Designing a minibinder for a thioesterase domain

The target is a thioesterase domain-containing protein, or possibly a single domain of it. The site lies along exposed beta strands and their neighbouring loops, which offer both nonpolar side chains and backbone groups free to form hydrogen bonds.

The target sequence is: MEALANGMAIVLQRRVDFPMIDLAQVVYYPEYFDLAHRFFEESWEQICGIAYPVITQQMHLGFPAVHTSSDHLAPLRYGDIVHCKLWIESVGSSSIVWKYEFRNQDELLCWTARVVTVCVNMQTFEKQDLPDDIADALRKCTED

The starting binder, a helical protein of 65 residues, is: SLFYEFYQFLKKKGLDPDAFVDWAKDLIEDFLDEDNTEEYLDEFLRNNWDMREFFAEYEKKKKNQ

Structure prediction before any mutation:
């Protein structure tokens, strides 16, 4: 983990593999959010000690993304190593605002994103408050 | 669009796509405007495509009530 002013960011890595690139030999733009989702799933164990499959399948919590925005600053190319910095901007009663920075192996900032998720009960499909222990863990990863 | 494809998928299964739309709109309501609703629903499905089986299961349960 990497320290923020008031909390900890999660740092993760992944190689850009051939299925992710287009004819221009750079990452095809929808693949950026697919990468972010994979990092999002991996981050849950680091944040709260519970793997995402357990959160969804045994605890019955879902976190659909209800808003996304991103900026493309430089391309990621075949064979690059993506360094993801992931942290929490804010934690509401049922919502979480996620922040992403993707850098390449040379620490060039390539992509940023902001994602809002909402906690949903996966058995009833209704929006619900975050469990207190999960909300507390998420707040340890906020800038505030 | 993924929204159109999922809408047709639900109709072919005999499910109520409008119930799904109402549910999804409730989740994204802070971000909707009148001119962009389908665009936001398509984005929602794109970002949550891995949940499409759960969305179909919701519709099946609602129909069987």
């Amino acid at each position: 983990m990497e320290a923020l002013a008031n909390g900890m960011a999660i740092v993760l890595q992944r190689r850009v593999d051939f299925p992710m690139i287009d004819l221009a030999q750079v990452v095809y733009y929808p693949e950026y959010f697919d990468l972010a989702h994979r990092f999002f799933e991996e981050s849950w164990e680091q944040i709260c000690g519970i793997a995402y499959p357990v959160i969804t399948q045994q605890m019955h919590l879902g976190f659909p993304a209800v808003h996304t925005s991103s900026d493309h600053l430089a391309p990621l190319r075949y064979g690059d190593i993506v360094h993801c910095k992931l942290w929490i901007e804010s934690v509401g009663s049922s919502s979480i605002v996620w922040k992403y920075e993707f850098r390449n192996q040379d620490e060039l900032l390539c992509w940023t994103a902001r994602v809002v998720t909402v906690c949903v009960n996966m058995q009833t499909f209704e929006k619900q408050d975050l469990p207190d222990d999960i909300a507390d863990a998420l707040r340890k990863c906020t800038e505030d | 669009s993924l929204f159109y494809e999922f809408y047709q998928f639900l109709k072919k299964k005999g499910l109520d796509p409008d119930a799904f739309v109402d549910w999804a709109k409730d989740l994204i309501e802070d971000f909707l405007d009148e001119d962009n609703t389908e665009e936001y629903l398509d984005e929602f499905l794109r970002n949550n495509w891995d949940m499409r089986e759960f969305f179909a299961e919701y519709e099946k349960k609602k129909k069987n009530q």

None of these binders has been made or tested; every structure and every effect on binding is a prediction.

At the outset, binder I28, F31 and F44 gather around target V66, with L27 on target V120. Binder N48 and M51 lie against target P64, while W23, F54 and Y58 surround target F125. Each trial makes replacements in the running best and is compared with it.

1. We begin with W23V+N48S, which is predicted to weaken binding. Binder W23 rests on target F125 and hydrogen-bonds to its backbone, and N48 does likewise with the ring of target P64 and the backbone of A65. Valine cannot donate that bond, and serine may be too short. The variant has no reliable pose, so the explanation is tentative, and we keep the starting design.

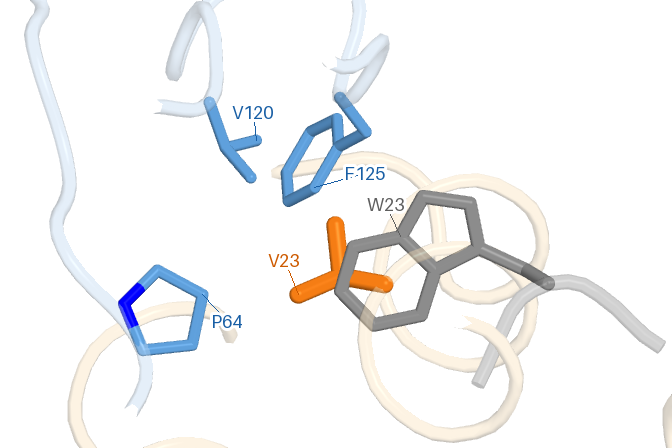
W23V near target P64, V120 and F125, overlaid on the earlier pose, with the old side chain gray, the new one orange and target residues blue. Only one of the repeated predictions is pictured each time, with dashes for its possible hydrogen bonds; the text goes by what most predictions agree on, which may be fewer bonds.

2. F54S is predicted to be advantageous. The phenylalanine in binder helix 3 presses on target M122 and F125, whereas serine only grazes them, and binder Y58 now reaches target Q123. Perhaps the large ring crowds this loop. The variant becomes the running best.

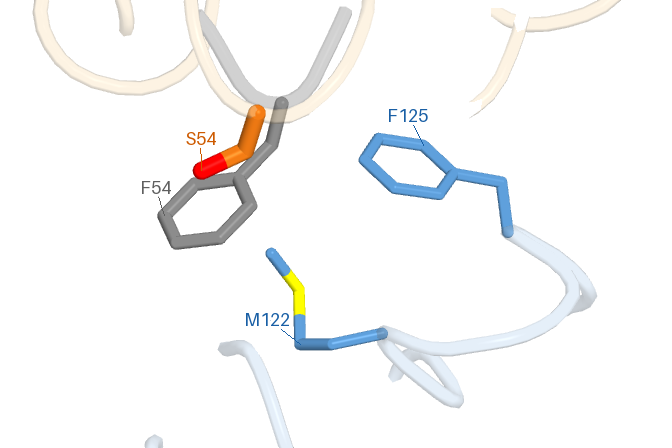
F54S beside target M122 and F125.

3. With W23R+F31N+S54K+Y58L, predicted affinity falls. Arginine keeps the backbone bond to target F125 and pairs with target E126, but gives up target V120. Lysine meets target M122, and leucine lacks the tyrosine's bond to the backbone of target T124. In the binder's loop, asparagine abandons target V66, H67 and V116. That lost nonpolar cover is a plausible cost, though the replacements cannot be separated.

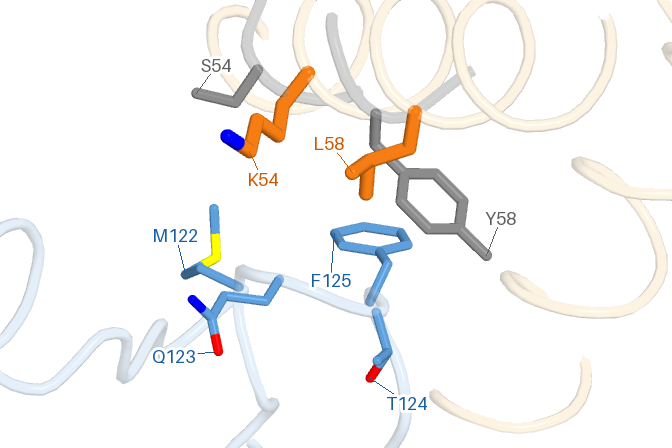
Y58L and S54K along target M122, Q123, T124 and F125.

4. N47L+E59L brings a predicted gain, and both replacements are carried forward. Binder N47 only brushes target A65 and T68, while leucine settles against them, suiting their methyl groups. Position 59 has no lasting target contact either way, so L47 is the likelier contributor, although it is not tried alone.

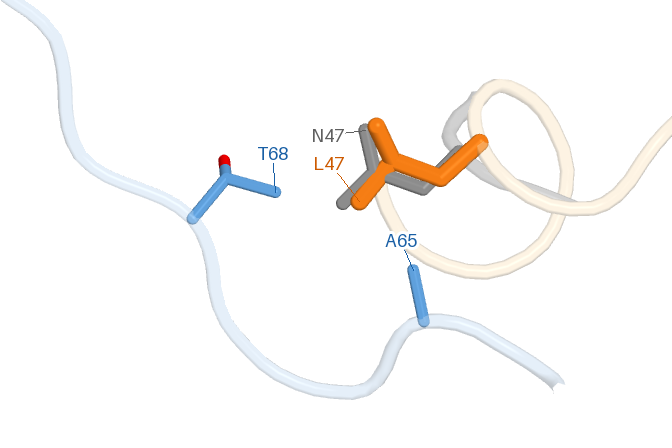
N47L against target A65 and T68.

5. Next comes I28A+F31A+D50N+F55M, predicted to be severely damaging. The alanines withdraw most of the bulk that these positions place on target V66, and position 31 also leaves target H67. Asparagine removes a negative charge near target E41, and methionine still meets target F125. Uncovering the strand may outweigh any electrostatic relief, but no single replacement can be blamed.

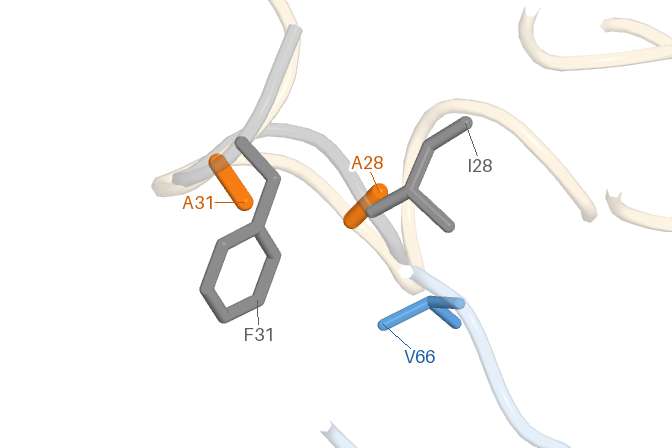
F31A and I28A around target V66, with the old binder overlaid on the new pose.

6. For F31L+N48D, the predicted loss is large. Leucine is smaller than the ring that covers target V66 and H67. Aspartate matches asparagine in shape, but cannot donate a hydrogen bond and brings a charge up against target P64. Either could matter, and the variant gives no dependable pose to check.

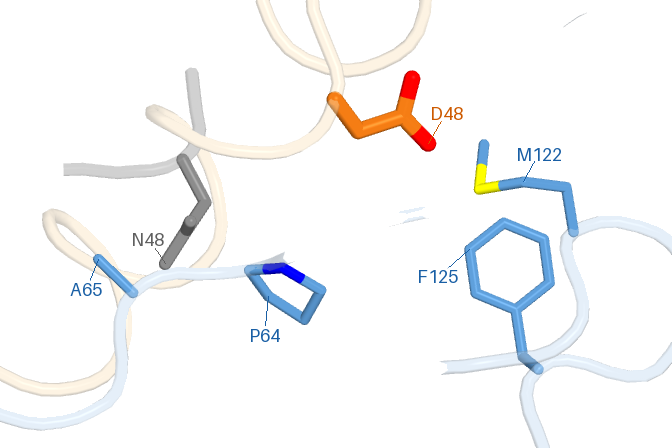
N48D near target P64, A65, M122 and F125, overlaid on the earlier pose.

7. N48M+F55M is predicted to weaken binding sharply. Methionine at 48 has no amide for the backbone of target A65, and methionine at 55 replaces a flat ring on target F125 with a flexible chain. The pose is uncertain, so we infer these costs from the old contacts.

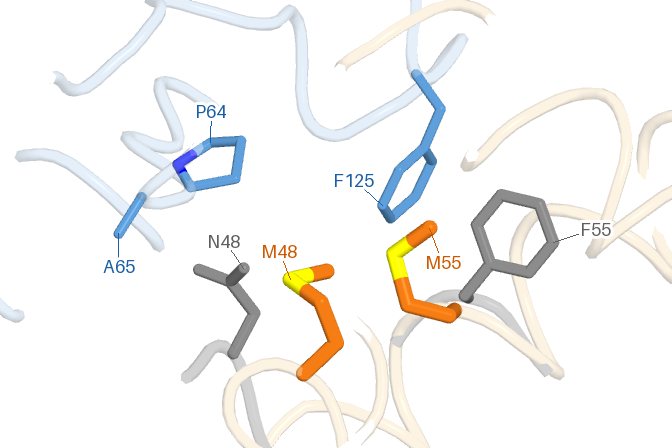
N48M and F55M near target P64, A65 and F125, overlaid on the earlier pose.

8. The pair F44M+D50N is predicted to be strongly deleterious. Binder F44, in helix 3, lies on target P64, and methionine may not reproduce its rigid surface. Removing the charge near target E41 looks harmless on paper, but with no trustworthy pose we cannot clear either replacement.

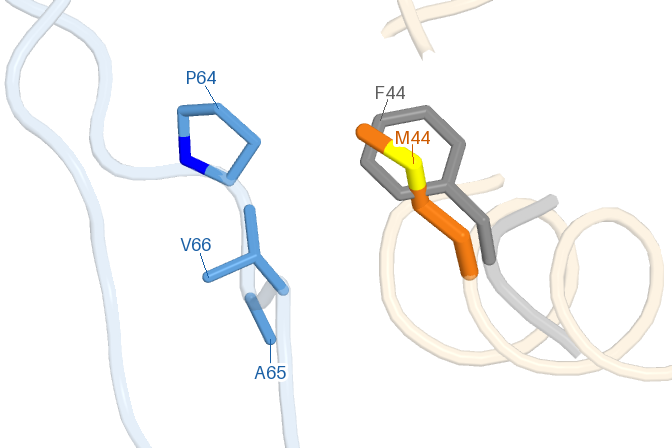
F44M near target P64, A65 and V66.

9. With Y40F alone, predicted affinity falls steeply, and no reliable pose emerges. The replacement removes just a hydroxyl from binder helix 3. Since the tyrosine has no persistent target contact in the running best, the contacts do not explain this result.

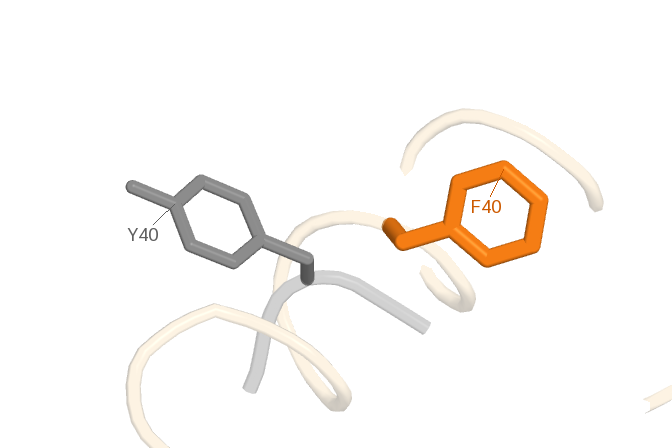
Y40F overlaid on the earlier pose, with no target residue close enough to draw.

10. I28A+K61R is predicted to be beneficial and becomes the running best. Alanine only skims target V66, but binder Y40 now packs there. Arginine hydrogen-bonds to the backbone of target Q123, which the lysine does not hold, and binder E29 forms a salt bridge with target K127. These polar links may account for the gain. Evidently I28A, also present in trial 5, can be accommodated.

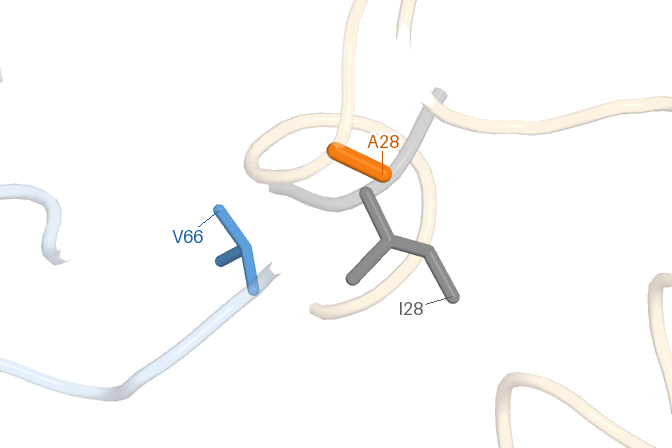
I28A beside target V66.

11. F55I produces a large predicted loss. Both side chains touch target F125, while binder M51 shifts from target G62 toward that same ring. A contact can therefore survive without being equivalent: branched isoleucine probably fits the target's aromatic ring less well than phenylalanine does.

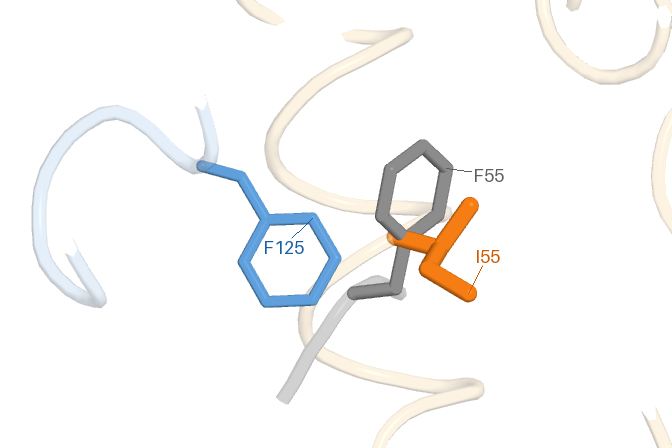
F55I against target F125.

12. L15I+Y40F is predicted to be very damaging. Position 15, in a binder loop, stays clear of the target. Phenylalanine at 40 retains little of the tyrosine's contact with target V66, and binder F31 trades target H67 for S95. Trial 9 makes the missing hydroxyl the main suspect.

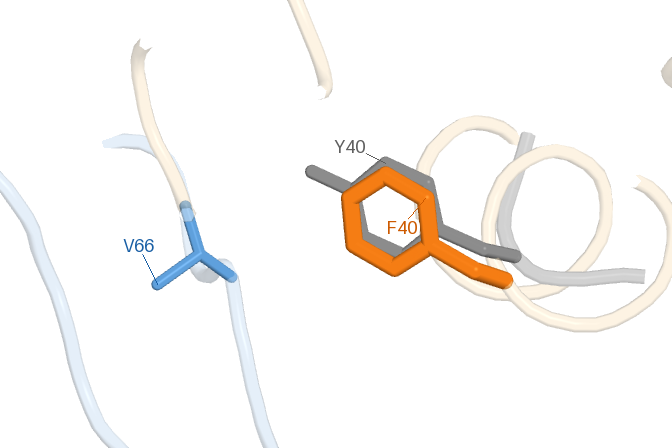
Y40F beside target V66.

13. F3S+D50H+S54P+Y58A is predicted to strengthen binding, and the whole set is carried forward. Position 3 makes no lasting target contact, and histidine replaces an acid while lightly touching target H37. Proline and alanine both stay on target F125, though position 58 lets go of target T124. Elsewhere, binder W23 reaches target P64, and Y40 now hydrogen-bonds to the backbone of target V66. Less bulk at 58 may let the binder reseat, but the credit belongs to the group.

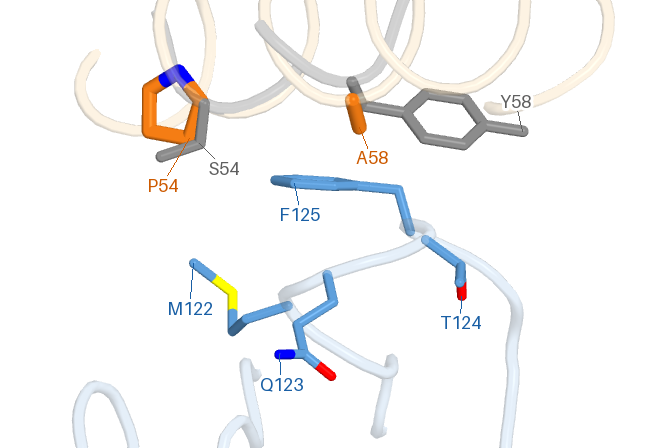
Y58A and S54P along target M122, Q123, T124 and F125.

14. Under D33S+Y40F, predicted affinity falls. Binder position 33 sits in a loop without steady target contacts. Phenylalanine cannot make the tyrosine's bond to the backbone of target V66, and binder F44 slips off that valine too. The hydroxyl may help hold this region in register.

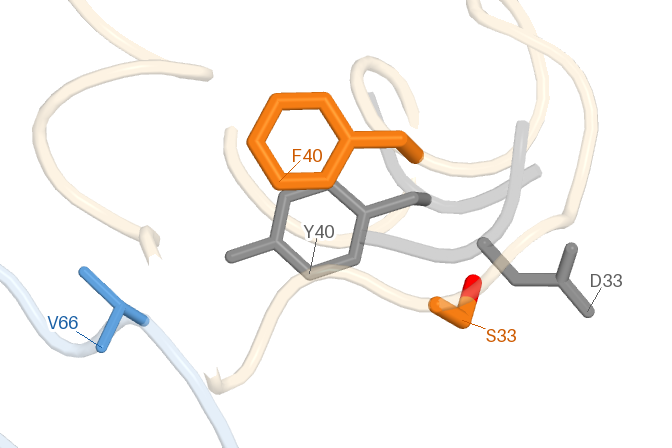
Y40F and D33S, with target V66.

15. Y40F+P54S is predicted to be highly deleterious. Serine still meets target F125, as proline does, while position 40 loses its backbone bond and only grazes target V66. Given trial 9, Y40F is the more probable cause.

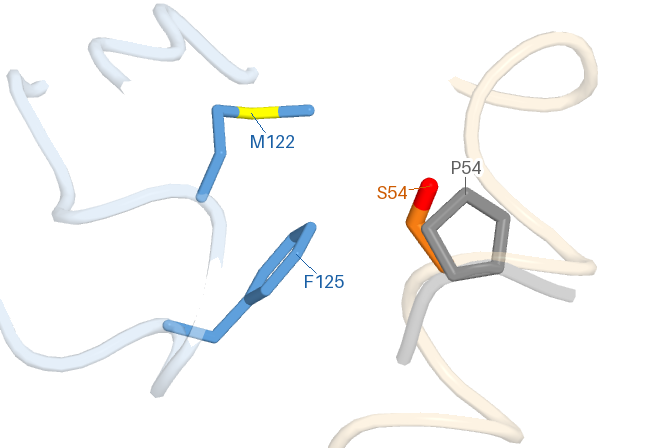
P54S near target M122 and F125.

16. A predicted loss follows E29K+Y40F. Reversing the charge in the binder's loop breaks the salt bridge with target K127, and the bond to target V66 disappears again. Because Y40F is costly on its own, we cannot tell what the salt bridge is worth.

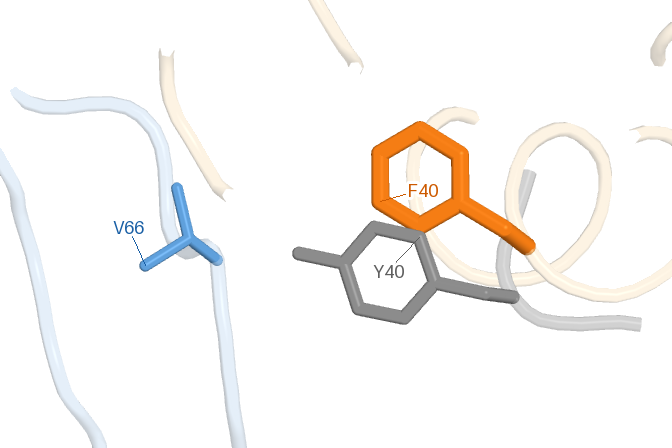
Y40F near target V66.

17. T37I+P54S is predicted to be neutral, so the running best stands. Binder position 37 has no steady contact before or after, and serine takes over from proline on target F125. Either small residue seems to serve at 54, which further implicates Y40F in trial 15.

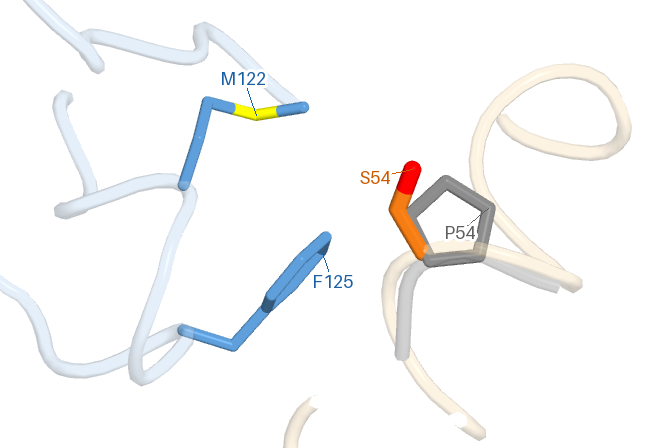
P54S beside target M122 and F125.

18. L47S+A58I is predicted to weaken binding greatly. Serine largely releases target A65 and T68. Isoleucine spreads from target F125 onto Q123 and T124, yet binder R61 loses its bond to the Q123 backbone. Lost packing at 47 and a disturbed fit at 58 could both contribute.

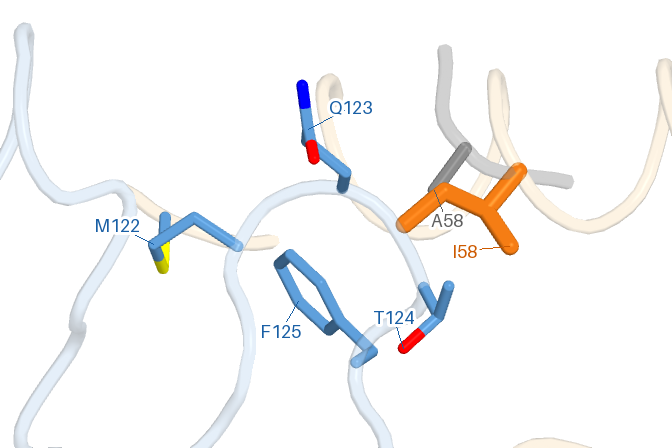
A58I along target M122, Q123, T124 and F125.

19. F44I+A58H is predicted to be damaging. Isoleucine keeps target V66 and adds H67, and histidine keeps target F125 and adds T124. Meanwhile binder L47 leaves target T68, and M51 leaves target G62. The new contacts may come at their neighbours' expense, though neither replacement is isolated.

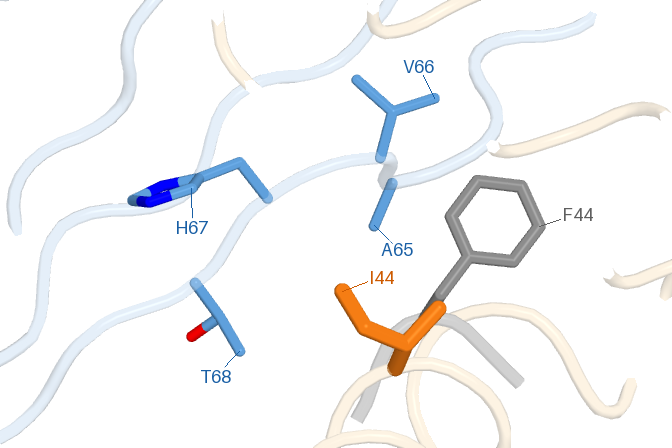
F44I near target A65, V66, H67 and T68, with the old binder overlaid on the new pose.

The best design overall comes from trial 13. It differs from the start by F3S+I28A+N47L+D50H+F54P+Y58A+E59L+K61R, is predicted to bind far better, and has a confidently modelled interface.

Its sequence is: SLSYEFYQFLKKKGLDPDAFVDWAKDLAEDFLDEDNTEEYLDEFLRLNWHMREPFAEALKRKKNQ

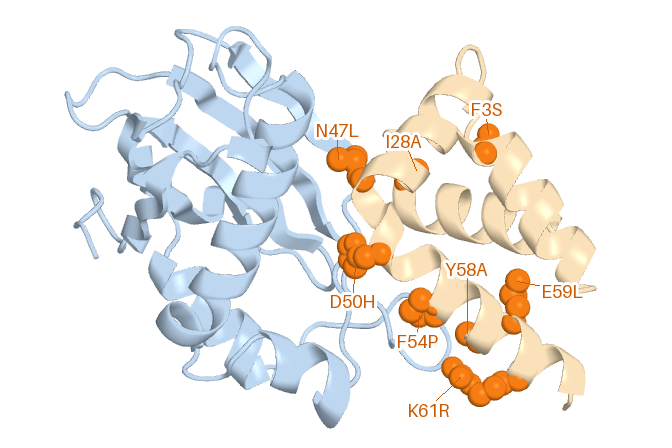
The final complex, with the target pale blue, the binder pale orange and side chains that differ from the start as orange spheres.

So what does this target want? The predictions favor nonpolar cover along its strands and the adjoining loop: binder L27 across target P64, V66, V118 and V120, aromatic F31 and F44 at target V66, L47 on target A65 and T68, and M51 on target G62, P64 and F125. Around target F125 they favor binder W23 and F55, with small residues at 54 and 58.

They also favor side chains that hydrogen-bond to the target's backbone, with binder W23 reaching F125, Y40 reaching V66, N48 reaching A65 and R61 reaching Q123. An acid at binder position 29 complements target K127.

The clearest things to avoid, each predicted to be costly on its own, are removing the hydroxyl of binder Y40, trading F55 for isoleucine and placing phenylalanine at 54. Shrinking binder F31, F44 or L47, replacing W23 or N48, and enlarging A58 also look unfavorable, though that evidence comes only from combined replacements.